# Reading a Binding Interface: A Minibinder on a DUF6314 Family Protein

The target is a DUF6314 family protein from Larsenimonas rhizosphaerae; the chain shown may be one domain of it. The binder is a minibinder of 85 residues.

Target sequence: MHCQPEIDDWLTAIIECRQALLNTCRYRFEAHPGPGSHSGWSGTGEGTATPEQDATGTVVRLYETGTFIDNAGHQSITRNVFRFTHAAERISLHHERRGPLHPVWLFDLVADPLNARRLVTDTPHLCGDDRYSAALTLQRGNMQLDWHIQGPRKNEYLRYYYRTA

Starting design: MRRRVIVYDLDEDEYEEFDLDGDDFDEFEDKYSSLAELLDDDDEIAVFVFFGPQVIEFEGPDAEEEFDDFMDRHYSGDWREFRRR

Computed backbone of the complex, before any changes:
């Protein structure tokens, strides 16, 4: 007996991710710096996430506005734009904090051969000196997106929770 | 009064400042259209901080002090040197 997901399960995971994104209205995240990181901002964030689908249906932009609360209770404003581009066998994630004409590629997600409900980075992505890895887990229309960013000045662990109304 | 936007890109060790009441409005809007859409016309200053995928924002007359306090609490790099450019 093998535990590898079927190819149809892989396509289903990508389709389900797009639907989960389009139904998202809230986000929450947890941030934890690891050893050696220049950032020490451990804490939580939360706010609204507003999806916008492009005319082709393959791109979903997720507009996030919210607050970050550090462990001492200080609040800051957070704002982000993440672009999810859906292809047949992968989802590409970019941020668009400078605008849609200046996207920055973060990583690609492919189906996890060991778990039909999960998408993972297929190889470590290097952005300059930083390595990005991630996993996205589907939970009945909700999503959890785990990130690890490691480089000479970074060691950041992020966990995002995206929820429907 | 003069409306200003400051951008600290901690990934690239870069600092940019824009005078929105002076000659810089079109340049800022072109380079940072997503941030420009979020500005309140009443704000004298906004400070944006980029670190990895995250963006932190400080707005209002105390934005620079709030940014300084945040960075003193949370960032161990030498960010003050960026202001002198």
């Amino acid at each position: 007996m093998h535990c590898q997901p079927e190819i149809d399960d892989w396509l289903t995971a990508i389709i389900e991710c797009r639907q989960a994104l389009l139904n998202t209205c809230r986000y929450r995240f947890e941030a934890h710096p690891g050893p050696g990181s220049h950032s020490g901002w451990s804490g939580t964030g939360e706010g609204t996430a507003t999806p916008e689908q492009d005319a082709t249906g393959t791109v979903v932009r997720l507009y996030e506005t919210g607050t970050f609360i550090d462990n001492a209770g200080h609040q800051s404003i957070t704002r982000n734009v993440f672009r999810f581009t859906h292809a047949a066998e992968r989802i590409s994630l970019h941020h668009e904090r400078r605008g849609p004409l200046h996207p920055v590629w973060l990583f690609d997600l492919v189906a996890d051969p060991l778990n039909a409900r999960r998408l993972v980075t297929d190889t470590p992505h290097l952005c300059g000196d930083d390595r990005y890895s991630a996993a996205l887990t589907l939970q009945r229309g909700n999503m959890q997106l785990d990130w690890h960013i490691q480089g000479p000045r970074k060691n950041e662990y992020l966990r995002y929770y995206y929820r429907t109304a | 009064m003069r409306r200003r936007v400051i951008v600290y890109d901690l990934d690239e060790d870069e600092y940019e400042e824009f005078d929105l009441d002076g000659d810089d409005f079109d340049e800022f809007e072109d380079k940072y259209s997503s941030l420009a859409e979020l500005l309140d016309d009443d704000d004298e200053i906004a400070v944006f901080v980029f670190f990895g995928p995250q963006v932190i924002e400080f707005e209002g007359p105390d934005a620079e002090e709030e940014f300084d306090d945040f960075m003193d609490r949370h960032y161990s790099g030498d960010w003050r040197e960026f202001r002198r450019r």

The site combines a strand surface with the loops beside it. The strands offer greasy and aromatic residues (Phe29, Ile77, Val81, Phe82, Trp147, Ile149, Leu158) along with the charged Arg79 and Lys154. The loops bring Ser39, Trp41 and a strongly positive stretch, Arg97 and Arg98, with Arg153 nearby.

The starting binder met the positive residues with acids: its Asp9 paired with the target's Arg98, Asp11 with Arg97 and Lys154, and Asp13 with Arg153. Its Phe50, Phe51 and Pro53 lay against the target's side chains, and Ser33 and Ser34 in helix 2 hydrogen-bonded to the loop around Arg98.

Structures and outcomes alike are computed predictions of interface quality, and no experiment stands behind them.

## Trial 1: Tyr32→Asn and Glu57→Leu

Tyr32, in a binder loop, hydrogen-bonded to the target's Arg98 and packed against it. Glu57, in strand 4, paired backbone to backbone with the target's Ile77, lay against it, and formed a salt bridge with Arg79.

The double mutant was a better predicted binder than the starting design and became the best design so far. Asn32 kept the hydrogen bond to Arg98 but not the packing. Leu57 kept the backbone pairing and the contact with Ile77, while giving up the salt bridge. A greasy side chain probably suits Ile77 better than an acid does, though the two mutations were not separated.

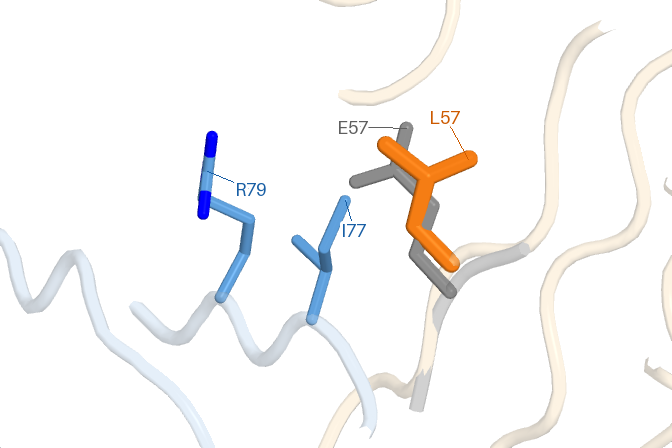
Close-up of Glu57→Leu beside the target's Ile77 and Arg79, with the old side chain in gray, the new one in orange and the target's residues in blue. In every panel, a dashed line is a polar contact in that particular model; only those that persist from model to model count as bonds in the text.

## Trial 2: Lys31→Ile and Arg73→Ala

Lys31, in helix 1, sat near the target's Arg98, a residue of the same charge. Arg73, in helix 3, formed a salt bridge with the target's Asp70 and packed on His74 of the target.

Predicted binding was weaker, so the best design so far was kept. Ile31 made only slight contact with Arg98 and His102, and Ala73 held no lasting contact. The lost salt bridge to Asp70 is an obvious suspect, but with two mutations made together the contacts cannot confirm it.

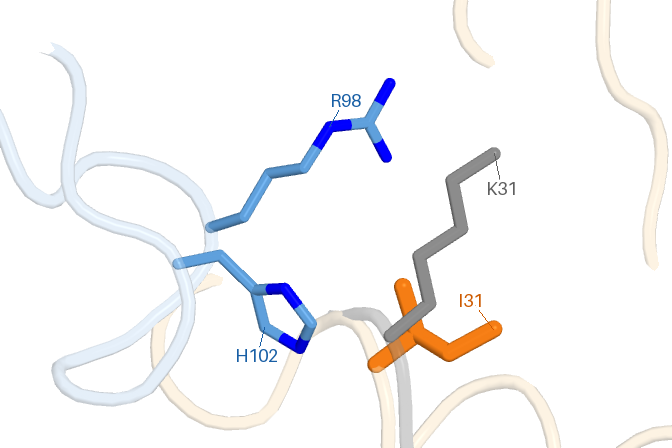
Close-up of Lys31→Ile beside the target's Arg98 and His102.

## Trial 3: Leu35→Asp and Pro53→Trp

Leu35, in helix 2, only grazed the target's Arg97 and Arg98. Pro53, in a loop, was more deeply involved: its backbone hydrogen-bonded to the target's Asn80, and its ring packed on Phe82, Trp147, Leu158 and Tyr160.

The pair ranked far lower than the best design so far, which stayed in place. On paper the new contacts looked rich. Asp35 formed a salt bridge with Arg79, and Trp53 packed widely, reaching His95, Tyr132 and Ile149 as well, with a hydrogen bond to Tyr160. Elsewhere, the binder's Glu16 lost its salt bridge with Arg98. Trp may simply be too bulky for the space proline filled, but the listed contacts do not explain so large a drop.

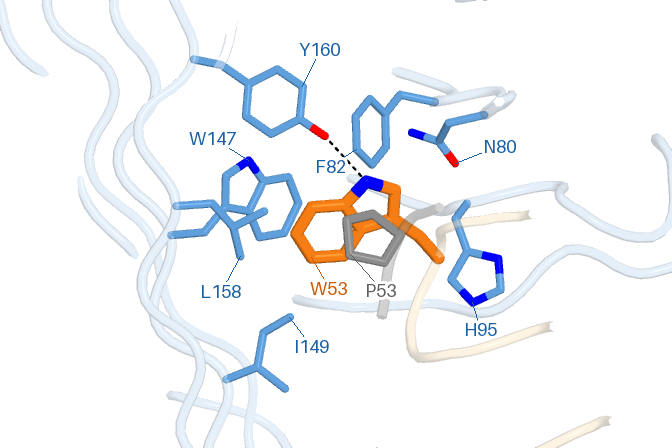
Close-up of Pro53→Trp beside the target's Asn80, Phe82, His95, Trp147, Ile149, Leu158 and Tyr160.

## Trial 4: Phe50→Ile and Arg73→Glu

Phe50, in strand 3, packed on the target's Arg97 and Arg98. Arg73 again started from its salt bridge with Asp70 and its packing on His74.

This design greatly underperformed the best design so far in silico and was not carried forward. Ile50 still packed on both arginines, while Glu73 lost the salt bridge and made only faint contact with His74. A negative side chain near Asp70 is likely to be repelled, which may account for part of the fall; the share due to Ile50 is unknown.

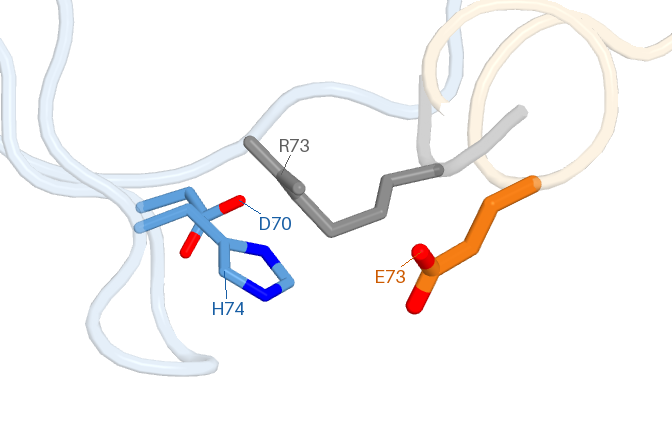
Close-up of Arg73→Glu beside the target's Asp70 and His74.

## Trial 5: Phe51→Lys and Gln54→Ile

Phe51, in strand 3, packed on the target's Ser39 and Trp41. Gln54, at the start of strand 4, packed on Phe29 and Trp41 and hydrogen-bonded to Tyr160.

Predicted binding was about the same, and the best design so far remained. Lys51 hydrogen-bonded to Ser39, stayed against Trp41 and formed a salt bridge with Glu156. Ile54 kept Phe29 and Trp41 and added Thr78, at the cost of the hydrogen bond. Pro53 also lost several of its contacts. Gains and losses may have roughly cancelled.

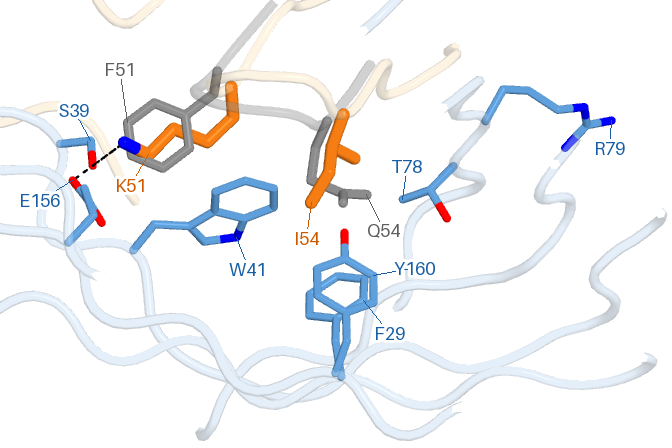
Close-up of Phe51→Lys and Gln54→Ile beside the target's Phe29, Ser39, Trp41, Thr78, Arg79, Glu156 and Tyr160.

## Trial 6: Gln54→Val and Phe70→Trp

Gln54 had the same contacts as before: Phe29, Trp41 and the hydrogen bond to Tyr160. Phe70, in helix 3, packed on the target's Trp41.

The two mutations together were predicted to impair binding, and the best design so far was unchanged. Val54 touched Trp41 and Thr78 but lost both Phe29 and the hydrogen bond. Trp70 still packed on Trp41. Valine's shorter side chain probably reaches too little of this surface, although Trp70 may share the blame.

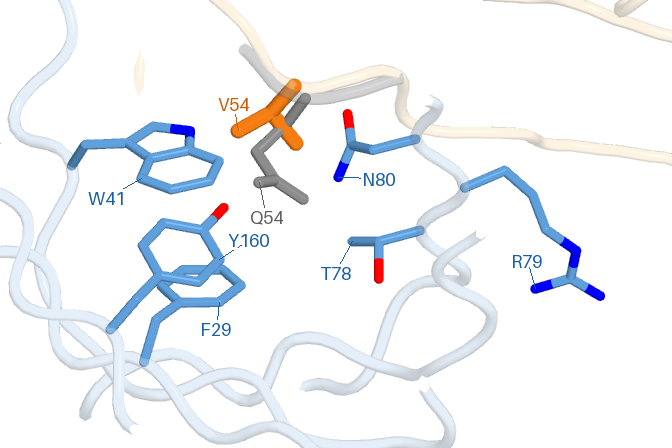
Close-up of Gln54→Val beside the target's Phe29, Trp41, Thr78, Arg79, Asn80 and Tyr160.

## Trial 7: Phe50→Lys

Here Phe50 was changed alone. Its ring packed on the target's Arg97 and Arg98.

The mutant was a far poorer predicted binder than the best design so far, which was retained. The model could not place Lys50 reliably, so no contact can be assigned to it. The likely reason is charge: a lysine facing two arginines should be repelled, and the aromatic packing is gone.

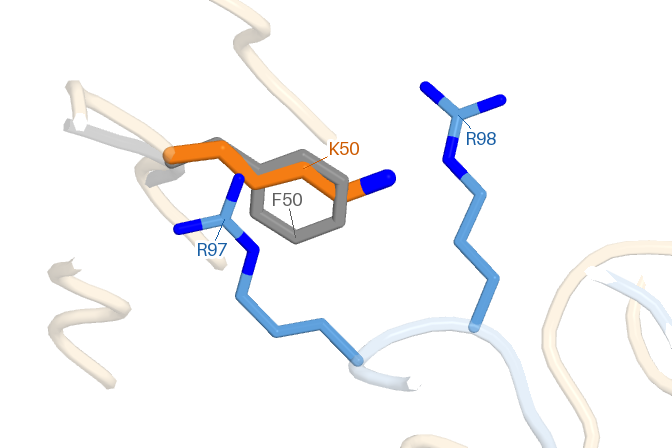
Close-up of Phe50→Lys beside the target's Arg97 and Arg98.

## Trial 8: Leu38→Trp

Leu38, in helix 2, packed on the target's Arg79. This was also a single mutation.

Trp38 outperformed the best design so far in silico and took its place. The new side chain packed on Arg79, Asn80 and Val81, and the binder's nearby Ser34 gained contacts with Glu96, Arg97 and Arg98. The larger aromatic surface probably covers more of the target than leucine could.

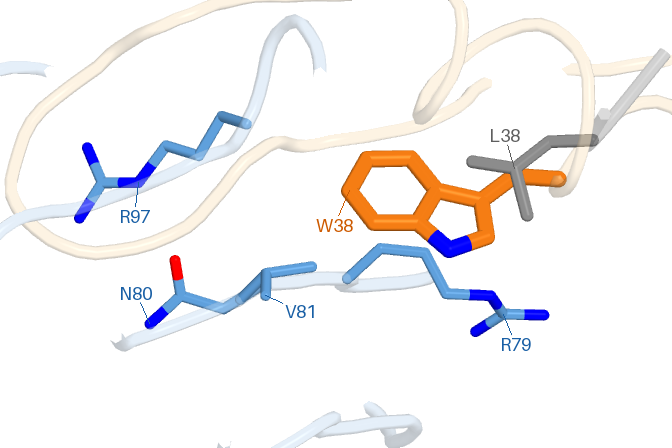
Close-up of Leu38→Trp beside the target's Arg79, Asn80, Val81 and Arg97.

## Trial 9: Ser34→Asp and Gln54→Met

Ser34, in helix 2, used its side chain to hydrogen-bond to the backbone of the target's Glu96 and Gly99, packed on Arg97 and Arg98, and paired backbone to backbone with Arg98. Gln54 now packed on Phe29, Trp41, Thr78 and Asn80, with hydrogen bonds to Glu64 and Tyr160.

The pair ranked lower, leaving the best design so far in place. Asp34 kept the backbone pairing and touched Gly99, but its side chain made neither of serine's hydrogen bonds. Met54 packed on Phe29, Trp41, Phe68 and Leu158 without any hydrogen bond. The lost polar contacts plausibly outweighed the new greasy ones, but the mutations cannot be judged separately.

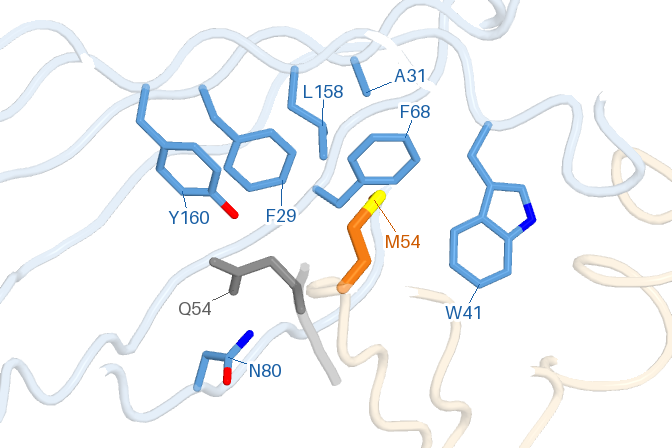
Close-up of Gln54→Met beside the target's Phe29, Ala31, Trp41, Phe68, Asn80, Leu158 and Tyr160.

## Trial 10: Leu10→Tyr and Trp38→Glu

Leu10, in a loop, only brushed the target's Arg153. Trp38 packed on Arg79, Asn80 and Val81.

Predicted binding weakened, and the best design so far stood. Tyr10 gained hydrogen bonds to Ser39 and Lys154 and packed on both. Glu38 formed a salt bridge with Arg79 but lost Asn80 and Val81, and Ser34 lost several contacts too. The salt bridge probably did not repay the lost aromatic packing.

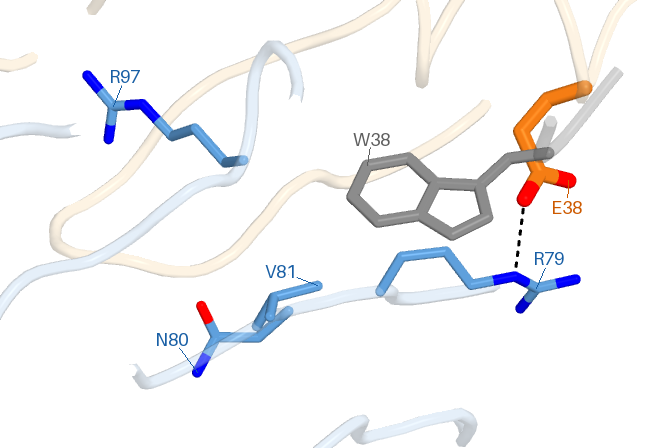
Close-up of Trp38→Glu beside the target's Arg79, Asn80, Val81 and Arg97.

## Trial 11: Lys31→Asp

Lys31 made slight contact with the target's Arg98 and His102. The mutation reversed its charge.

The result was practically level with the best design so far, which was kept. Asp31 touched the same residues just as lightly. Elsewhere the binder lost the Asp9 salt bridge with Arg98 and a backbone hydrogen bond from Asp30 to His102. With so little contact at position 31, its charge probably matters little.

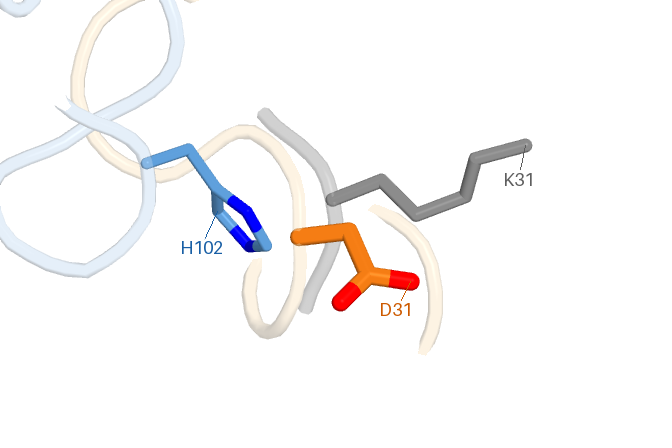
Close-up of Lys31→Asp beside the target's His102.

## Trial 12: Leu57→Ile

Leu57 paired backbone to backbone with the target's Ile77 and packed on it.

Predicted binding did not noticeably change, so the best design so far kept its leucine. Ile57 preserved both contacts and also packed on Arg79. The two side chains are alike in size and greasiness, which probably explains the tie.

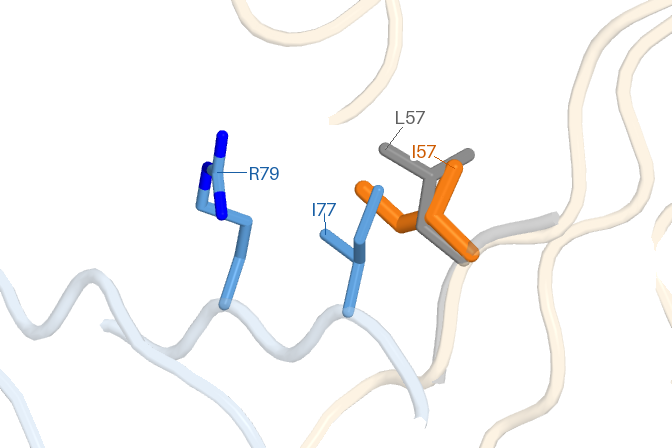
Close-up of Leu57→Ile beside the target's Ile77 and Arg79.

## Trial 13: Glu14→Phe

Glu14, in strand 2, lay at the margin of the interface, close to the target's Arg98 but hardly in contact.

The mutant matched the best design so far without surpassing it, and was not adopted. Phe14 did pack on Arg98. That gain may have been offset by the loss of a negative charge near an arginine.

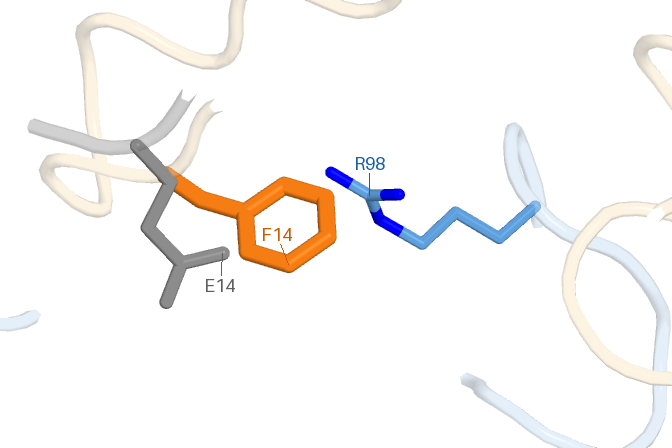
Close-up of Glu14→Phe beside the target's Arg98.

## Trial 14: Lys31→Ala and Arg73→Ala

Lys31 still had only its light contacts with Arg98 and His102. Arg73 held its salt bridge with the target's Asp70 and packed on His74.

This pair was predicted to improve binding and became the best design so far. Ala31 touched the target as lightly as lysine had, and Ala73 made no lasting contact. Leu10 and Asp11 gained backbone hydrogen bonds to Arg153, and Trp38 now reached Arg97, but Asp9 lost its salt bridge with Arg98. The contacts do not clearly explain the gain. They do suggest that the Arg73 salt bridge was dispensable here. Trial 2 also carried Ala73 and ranked lower, but it had Ile31, and Leu38 in place of Trp38.

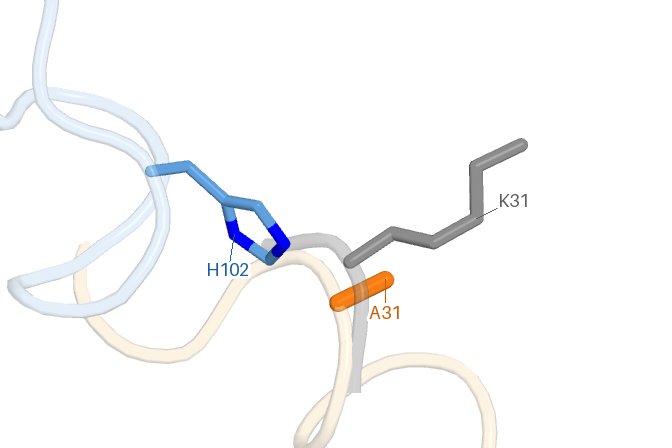
Close-up of Lys31→Ala beside the target's His102.

## Trial 15: Trp38→Leu and Ser76→Gly

Trp38 packed on the target's Arg79, Asn80, Val81 and Arg97. Ser76, in a loop near the end of the chain, paired backbone to backbone with His38 of the target.

The design fell far below the best design so far in predicted binding, and the latter was retained. Leu38 packed only on Arg79, and Gly76 held no steady contact. Less surface covered at position 38 is a likely contributor, in keeping with Trial 8, but the share due to Gly76 is unresolved.

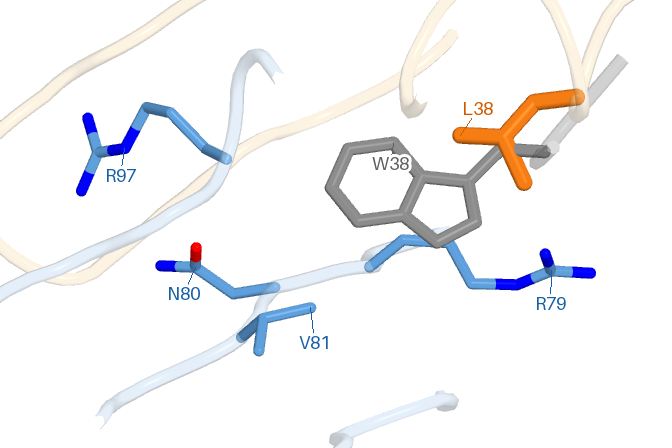
Close-up of Trp38→Leu beside the target's Arg79, Asn80, Val81 and Arg97.

## Trial 16: Asp13→Leu and Glu59→Leu

Asp13, in strand 2, formed a salt bridge with the target's Arg153. Glu59, in strand 4, packed on Ile77.

Predicted binding was essentially unchanged, and the best design so far was kept. Leu13 packed on Arg153 in place of the salt bridge, and Leu59 still packed on Ile77. The binder's Asp11 lost its salt bridge with Arg97. New greasy contacts may have compensated for the lost charge pairing.

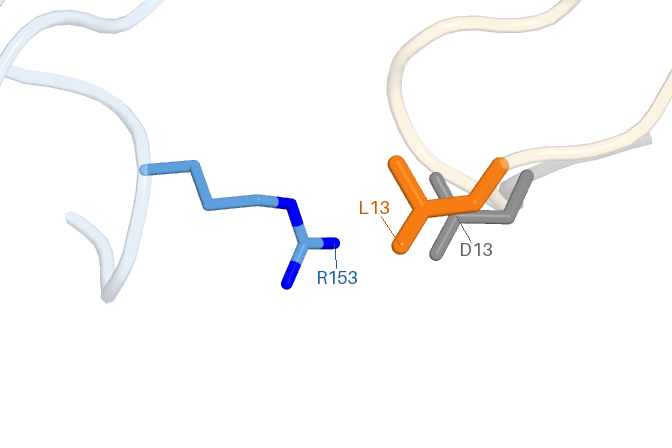
Close-up of Asp13→Leu beside the target's Arg153.

## The Best Design Overall

The best design overall came from Trial 14. It carries Lys31→Ala, Tyr32→Asn, Leu38→Trp, Glu57→Leu and Arg73→Ala, and its predicted binding is far stronger than that of the starting design.

Final design: MRRRVIVYDLDEDEYEEFDLDGDDFDEFEDANSSLAEWLDDDDEIAVFVFFGPQVILFEGPDAEEEFDDFMDAHYSGDWREFRRR

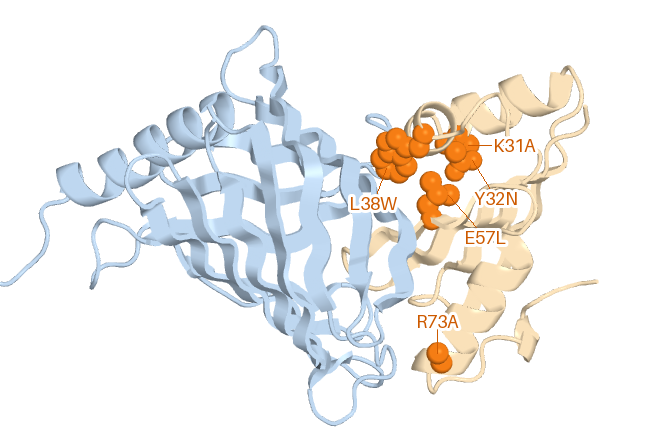
The whole final complex, with the target in pale blue, the binder in pale orange and the side chains that differ from the start as orange spheres.

## What This Target Wants from a Binder

The predictions favor a large aromatic side chain at position 38, against the target's Arg79, Asn80 and Val81. Trp beat Leu when changed alone, and the designs with Glu or a return to Leu ranked lower, each alongside a second mutation.

Position 50 faces Arg97 and Arg98 and favors Phe. Lys there, tested alone, was strongly disfavored; Ile also fared badly, but together with Glu73. The acids at positions 11, 13 and 16 suit the surrounding positive charge, though only Asp13 was tested, and Leu was tolerated there in a pair.

Position 57 favors a greasy side chain against Ile77, with Leu and Ile equivalent. Position 34 favors a small Ser that can hydrogen-bond to the loop backbone, and position 53 favors Pro; the evidence for both comes from paired mutations. Gln54 is a reasonable default: Val and Met appeared in weaker pairs, Ile in a neutral one. Ser76 is also best kept, since Gly appeared in a much weaker pair.

Position 31 has little contact and accepts Lys or Asp equally; Ala appeared in a winning pair and Ile in a losing one. At position 73, Ala can serve, while Glu near Asp70 looks risky.

Above all, avoid placing positive charge against the arginines, trading broad aromatic packing for a single salt bridge, or assuming that more contacts mean stronger predicted binding.